# Mutating a helical minibinder against a bacterial protein

The target is a cytoplasmic protein from Pseudomonadota, or possibly one domain of it.

Target sequence: MTSHHLAVEAQAFRTSKERQREDAMQRAALQILCGIDLESVLAARKDEKAAAIRRLERLIERERLKGTGGHWSYDLNRHIALKQAFDRIRATMSPA

Starting binder sequence: SEEEKRAIRDEIDKLFAAYAETNIQYKVAEKDGDKKSAKAFKSALKSLHKAVIFQFKLLDAAN

Co-folded model of the target and the binder:
């Protein structure tokens, strides 16, 4: 086992931990700011998923317009979280 | 055109992915005390933010 191999593994571990932390914060923000419990929606029936998708579409467009008009850097992480939630839910609805 | 709008939205998706990953690397560099890397990642985040805004404006112009 080489020092370079250990250093690469340590960096990957820290990155994975930070990704997990960011994921948890994004899920919490979705719940608090948007009233969306991502885990519940991912397990929900098709009609509940469709309702969440429609709501997310409106929120995503609103964030895009805010970004166009100003200093949306404070909202960029929120916009990304909304888009990621949208993509995750839509992926569970698509037949192969 | 619809092809142009689709290409713009694909680019936005790529920029979002790049921003999210760069932000993670920025946070790791900060926690590690690696100020040189953190500064470079922060500069990259600012550039990605500007690129996203540019794509939003292209999308509006294509409508």
């Amino acid at each position: 086992m080489t020092s370079h191999h250990l250093a690469v593994e340590a960096q990957a571990f820290r990155t994975s931990k930070e990704r997990q932390r960011e994921d948890a914060m994004q899920r919490a923000a979705l719940q608090i700011l948007c009233g969306i419990d991502l885990e519940s929606v991912l397990a929900a029936r098709k009609d509940e998923k469709a309702a969440a998708i429609r709501r997310l579409e409106r929120l995503i467009e609103r964030e895009r317009l805010k970004g166009t008009g100003g200093h949306w850097s404070y909202d960029l992480n929120r916009h990304i979280a909304l888009k990621q939630a949208f993509d995750r839910i839509r992926a569970t609805m698509s037949p192969a | 055109s619809e092809e142009e709008k689709r290409a713009i939205r694909d680019e936005i998706d790529k920029l979002f992915a790049a921003y999210a990953e760069t932000n993670i690397q920025y946070k790791v560099a900060e926690k590690d005390g690696d100020k040189k890397s953190a500064k470079a990642f922060k500069s990259a985040l600012k550039s990605l933010h500007k690129a996203v805004i540019f794509q939003f404006k292209l999308l509006d112009a294509a409508n």

All structures here are computed, and the effect of each mutation is inferred from the predicted interface rather than measured.

## 1. I53→M and D60→E

The starting binder is the first template, the best design so far against which mutations are judged. On its second helix, I53 rests against target G67, and D60 forms a salt bridge with target R64.

With I53→M and D60→E together, predicted affinity holds steady, and the template stays. M53 reaches target Y74 as well as G67, while E60 trades the salt bridge for a hydrogen bond to target T68. These gains and losses may cancel.

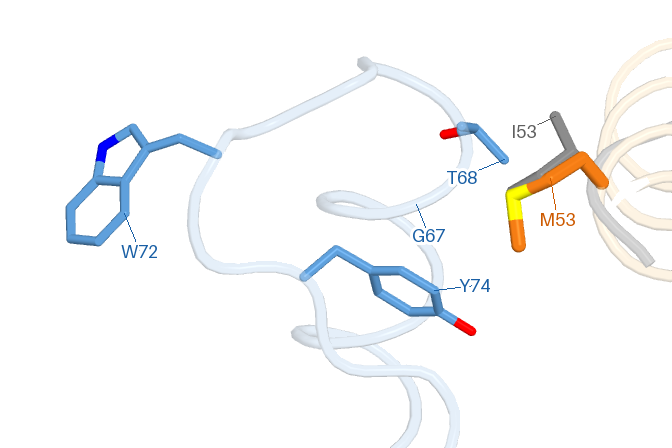
I53→M near target G67, T68 and Y74, with the old side chain in gray, the new one in orange and target residues in blue. Only one of the repeated predictions is pictured each time, with dashes for its possible hydrogen bonds; the text counts only contacts that most of the models share.

## 2. F56→Y

Binder F56, also on helix 2, lies against target R64, G67 and H79. F56→Y adds a hydroxyl to its ring.

The design ranks lower. Y56 hydrogen-bonds to H79 but loses G67, and binder F16 loses target L76. The new bond probably fails to repay the disturbed packing.

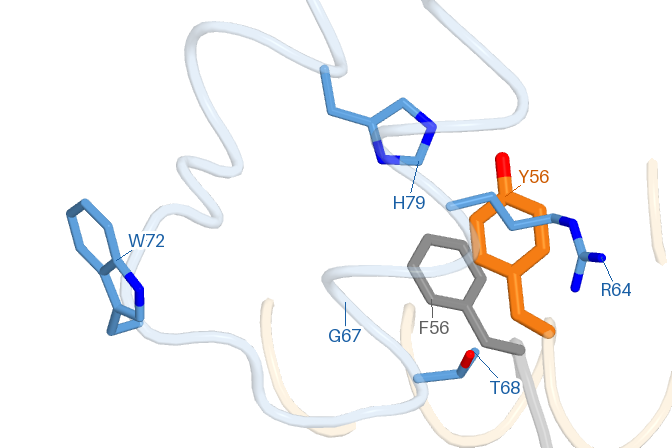
F56→Y beside target R64, G67 and H79.

## 3. F16→W

On helix 1, binder F16 nestles among target L76, H79, I80 and K83. F16→W enlarges the aromatic side chain.

The mutation is predicted to impair binding. W16 keeps the other partners but misses L76, suggesting that shape matters here more than hydrophobic bulk.

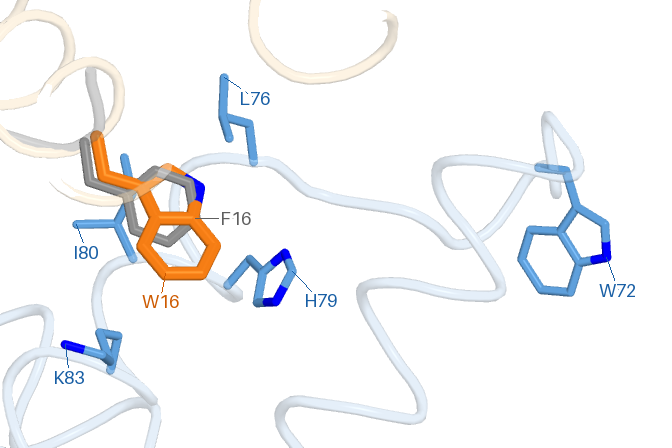
F16→W among target L76, H79, I80 and K83.

## 4. F16→A

F16→A replaces the ring that meets target L76, H79, I80 and K83 with a methyl group.

Predicted affinity falls sharply, and the binder can no longer be placed reliably. Alanine is presumably too short to cover this patch, which points to F16 as an anchor.

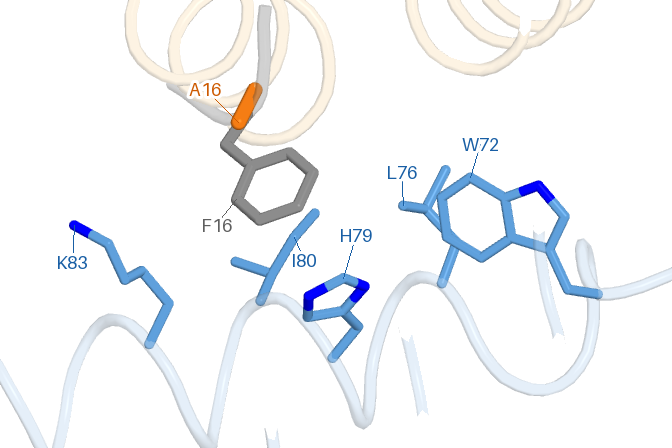
F16→A, laid onto the template's pose, near target L76, H79, I80 and K83.

## 5. Y19→I and F56→W

Binder Y19, a turn beyond F16, covers target L76 and I80, while F56 meets target R64, G67 and H79. This design combines Y19→I with F56→W.

It ranks far lower, with no dependable binding geometry. Isoleucine may cover too little, or tryptophan may crowd its neighbors, but the two effects cannot be separated.

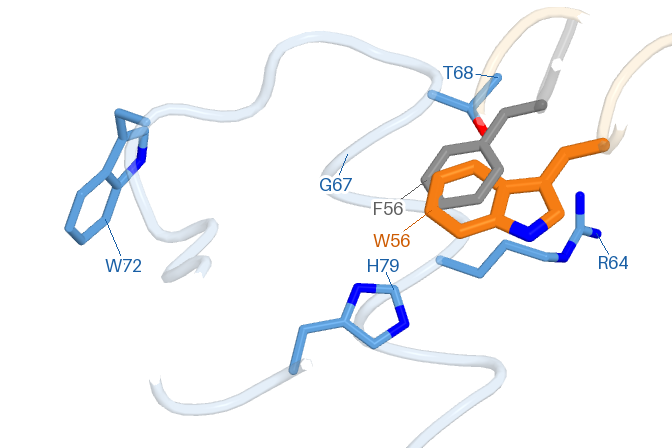
F56→W near target R64, G67 and H79.

## 6. E21→D

Binder E21, on helix 1, pairs with the positive charge of target R19. E21→D shortens the side chain by one carbon.

Predicted affinity is essentially unchanged, so E21 stays. D21 makes the same salt bridge, probably because the flexible arginine can meet either acid.

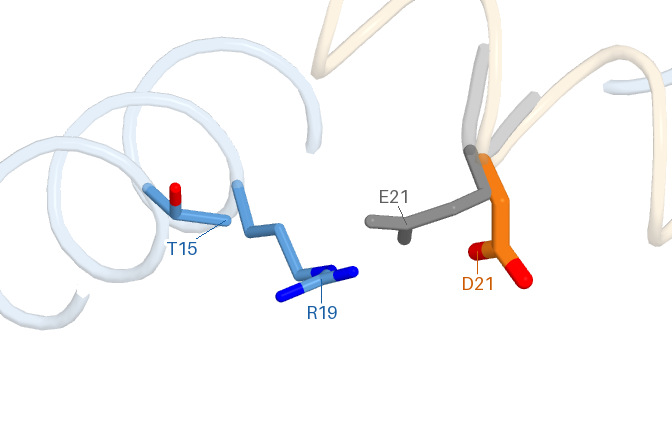
E21→D beside target T15 and R19.

## 7. F16→K and Y19→S

Binder F16 and Y19 share target L76 and I80, and F16 also reaches H79 and K83. F16→K introduces a charge and Y19→S a small polar group.

The pair is expected to hurt binding badly, and the model finds no convincing placement. Neither residue offers a broad nonpolar face, and K16 could repel target K83, although their separate contributions are unknown.

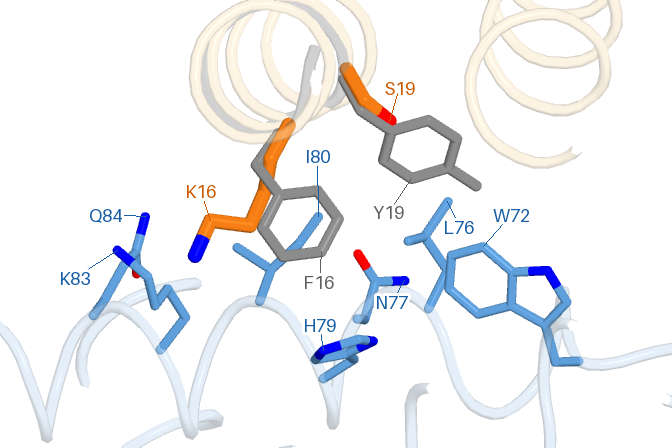
F16→K and Y19→S, laid onto the template's pose, near target L76, I80 and K83.

## 8. H49→Y

Binder H49, on helix 2, touches target L76. H49→Y supplies a larger aromatic side chain.

Predicted affinity rises, and this design becomes the template. Y49 keeps L76 and also reaches Y74 in a target loop. The larger ring probably helps by extending the hydrophobic contact area.

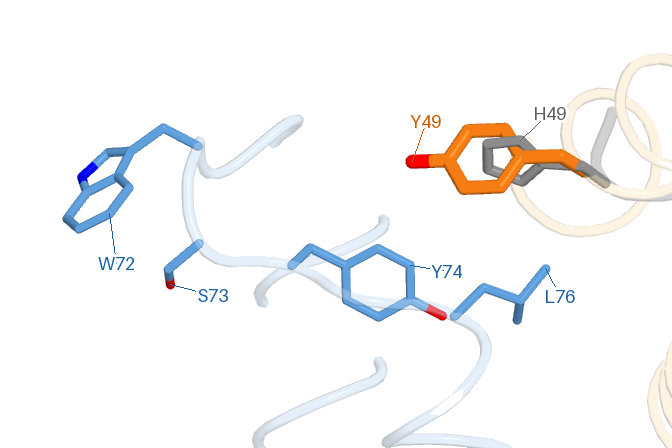
H49→Y beside target Y74 and L76.

## 9. F16→L

In the new template, binder F16 still contacts target L76, H79, I80 and K83. F16→L keeps the position hydrophobic but removes the ring.

The design ranks below the template. Like tryptophan, leucine loses L76, and a new contact between binder A20 and target I80 does not make up for it. Phenylalanine seems to span this patch best.

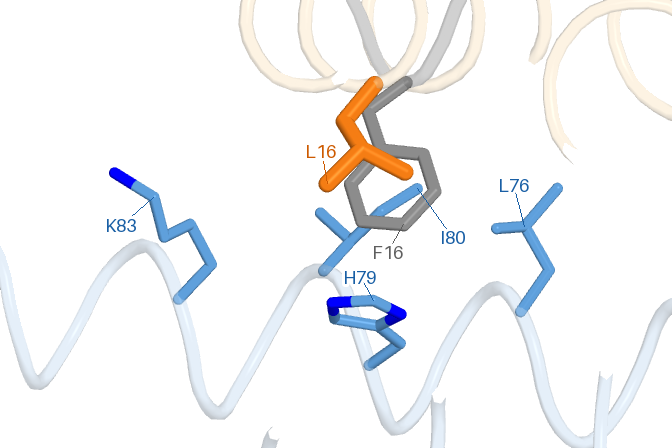
F16→L among target L76, H79, I80 and K83.

## 10. Y19→L

Y19→L puts an aliphatic side chain where the binder's tyrosine covers target L76 and I80.

This is expected to hurt binding. L19 keeps both partners, but binder F16 loses both and binder Y49 loses L76. Polar contacts appear elsewhere, including binder N23 with target N77. The tyrosine may therefore help seat the whole aromatic cluster.

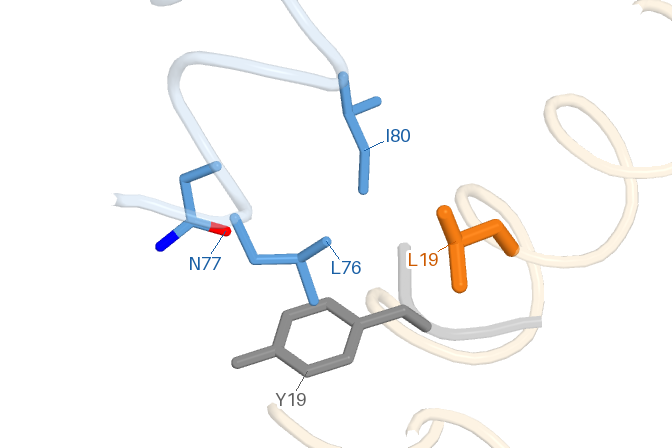
Y19→L beside target L76, N77 and I80.

## 11. K31→Q

Binder K31, toward the end of helix 1, paired with target E18 in the starting design. In the template, it lies close to the like charge of target R21. K31→Q makes the position neutral.

The mutation is predicted to improve binding and joins the template. Q31 hydrogen-bonds to E18, though binder V28 loses contact with that residue. Glutamine probably suits the site because it reaches the acid without repelling the arginine.

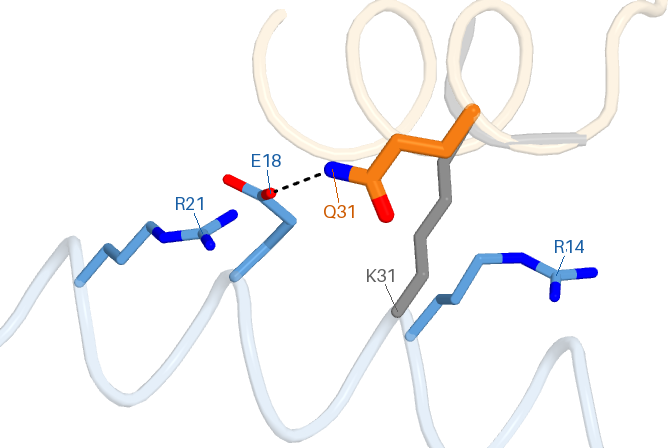
K31→Q near target R14, E18 and R21, with the old binder laid onto the new pose.

## 12. V52→I

Binder V52, on helix 2, only grazes target L76. V52→I adds one carbon.

The design ranks level with the template and is not kept. I52 does settle against L76, but that leucine already has several binder neighbors, so further coverage may add little.

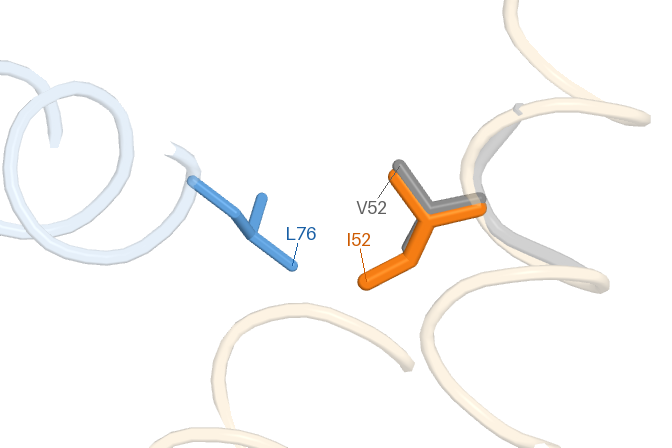
V52→I beside target L76.

## 13. D32→Y

Binder D32, on helix 1, forms a salt bridge with target R14. D32→Y exchanges the acid for an aromatic ring.

Predicted affinity falls. Y32 lies against R14 without the charge pairing, and a new salt bridge between binder K27 and target E22 does not compensate. R14 appears to prefer an acidic partner here.

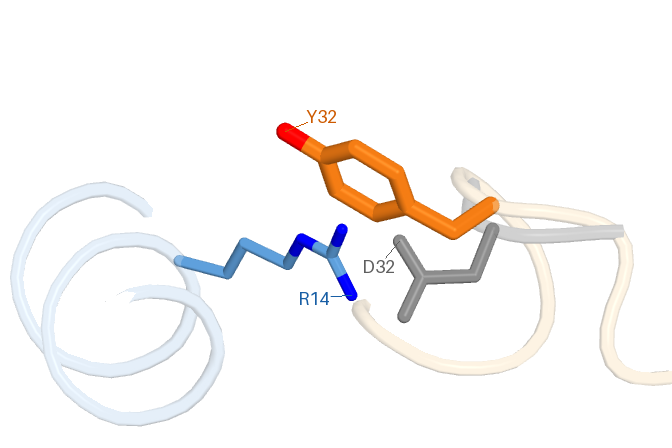
D32→Y beside target R14, with the old binder laid onto the new pose.

## 14. K27→N

Binder K27 leans on target E18 from helix 1. K27→N makes it shorter and uncharged.

The ranking hardly moves, and the template stands. N27 keeps the contact and adds a hydrogen bond to E18, while binder V28 reaches target Q11. Position 27 evidently need not be positive.

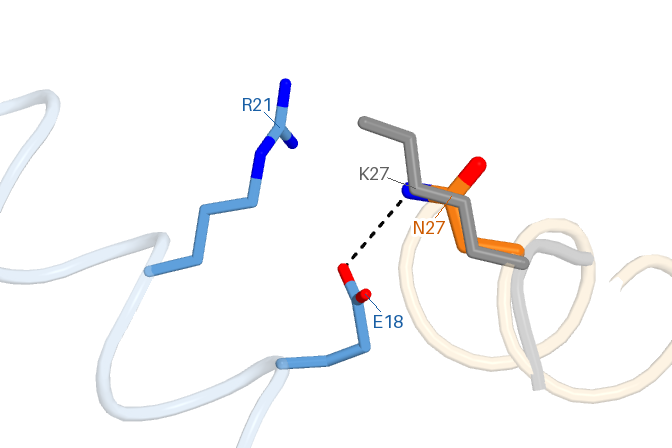
K27→N near target E18 and R21.

## 15. Q31→N

Binder Q31 hydrogen-bonds to target E18. Q31→N keeps the amide on a shorter side chain.

This design ranks lower. N31 only brushes E18, and the hydrogen bond disappears. Removing the lysine's charge thus seems insufficient by itself, since the replacement must also reach its partner.

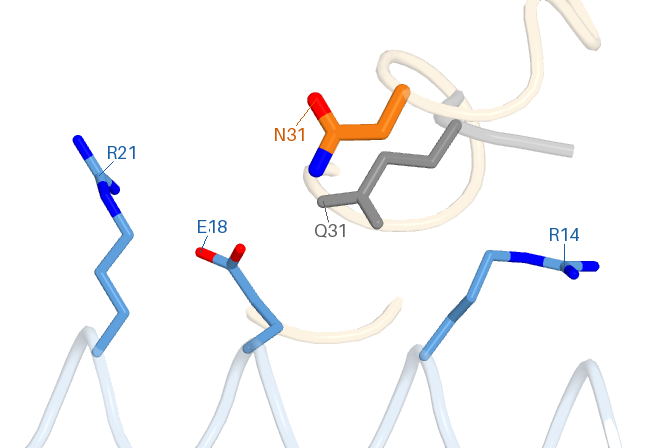
Q31→N near target R14, E18 and R21.

## 16. F56→T

Binder F56 sits against target R64, G67 and H79, with a backbone hydrogen bond to R64. F56→T substitutes a small, branched, polar residue.

Predicted affinity falls steeply, and the binder's position becomes uncertain. Glycine has no side chain, so G67 probably leaves room that a flat ring fills and threonine cannot. Taken with the tyrosine result, this suggests a preference for a purely nonpolar ring.

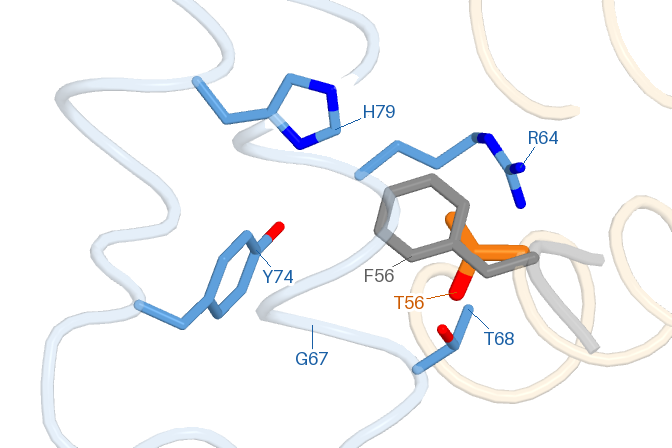
F56→T near target R64, G67 and H79.

## 17. K27→P and F41→N

Binder K27 touches target E18, whereas F41, on helix 2, has no consistent target partner. This design combines K27→P with F41→N.

It ranks higher, and both mutations enter the template. P27 still touches E18, and N41 makes no stable contact. Elsewhere, binder N23 and D32 gain hydrogen bonds to target N77 and Q11, respectively, and binder I24 reaches target E22.

Proline usually strains or bends a helix, so it might reposition these neighbors. However, the mutated residues' own contacts do not explain the gain, and neither mutation can be credited alone.

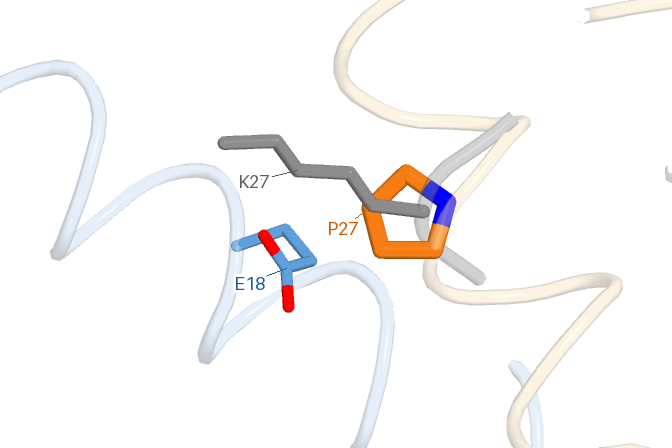
K27→P beside target E18.

## 18. F16→L in the updated template

F16→L now enters a binder carrying Q31, P27 and N41. The phenylalanine it replaces still meets target L76, H79, I80 and K83.

The design ranks far lower. Leucine again misses L76 while keeping the rest. The contacts do not explain why the penalty is larger this time, but the intervening mutations have not made the ring dispensable.

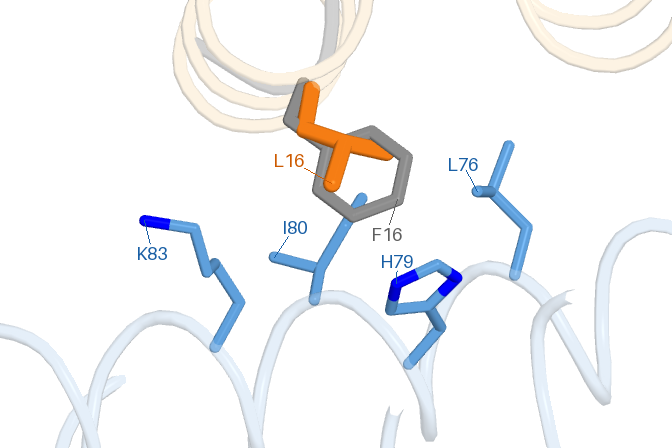
F16→L in the updated template, among target L76, H79, I80 and K83.

## 19. N23→K and V28→K

On helix 1, binder N23 hydrogen-bonds to target N77, and V28 rests on target R14 and T15. N23→K and V28→K add two positive charges.

The pair is predicted to impair binding severely, leaving no trustworthy model of the complex. K28 could repel R14, and K23 could forfeit the hydrogen bond. Either or both may be responsible.

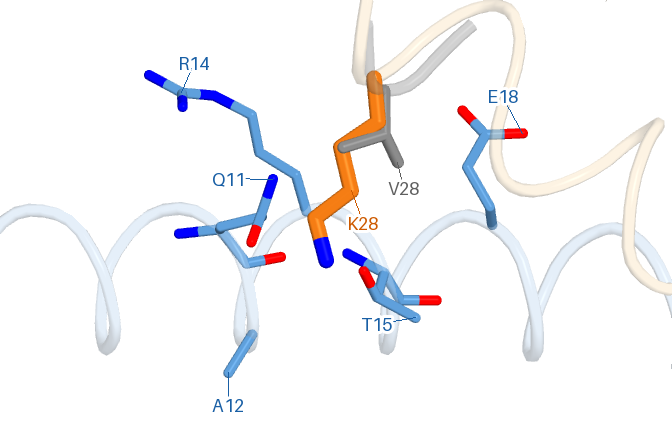
V28→K, laid onto the template's pose, near target R14, T15 and E18.

## What the predictions favor

The best design is design 17, which carries H49→Y, K31→Q, K27→P and F41→N. It ranks far higher than the starting binder, and its interface is predicted with confidence.

Final binder sequence: SEEEKRAIRDEIDKLFAAYAETNIQYPVAEQDGDKKSAKANKSALKSLYKAVIFQFKLLDAAN

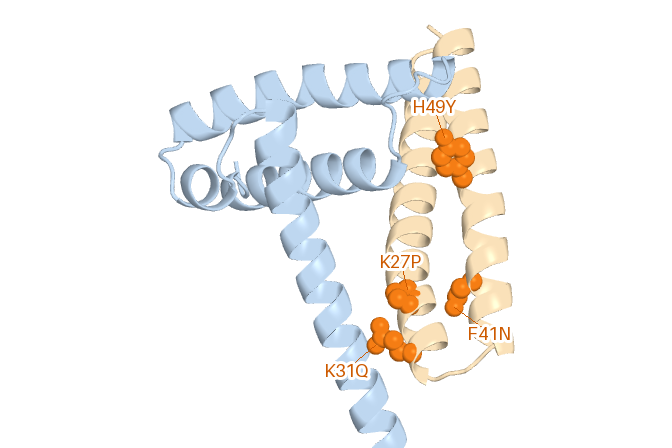
The final complex, with the target in pale blue, the binder in pale orange and the side chains that differ from the start as orange spheres.

The predictions favor an aromatic core fitted closely to the target's helices. Binder F16 spans target L76, H79, I80 and K83, and binder F56 covers target R64, G67 and H79. Phenylalanine ranks best among the residues tried at both positions. Tyrosine is preferred to leucine at binder position 19 and to histidine at 49, both beside target L76.

Around this core, the target's charges call for matched partners. Glutamine at binder position 31 reaches target E18 without opposing R21, and aspartate at 32 pairs with target R14. Either acid serves at binder position 21, opposite target R19. Binder R9, D13 and D60 also form salt bridges, with target E61, K83 and R64, respectively, though none is tested alone. Position 27 tolerates change, but proline there is supported only together with N41.

The changes to avoid are shrinking or enlarging the phenylalanine anchors, shortening Q31, replacing D32 with a neutral ring and, more tentatively, placing lysines beside the target's arginines. An added hydrogen bond or contact is not reliably expected to help, especially when it disturbs the packing around target L76.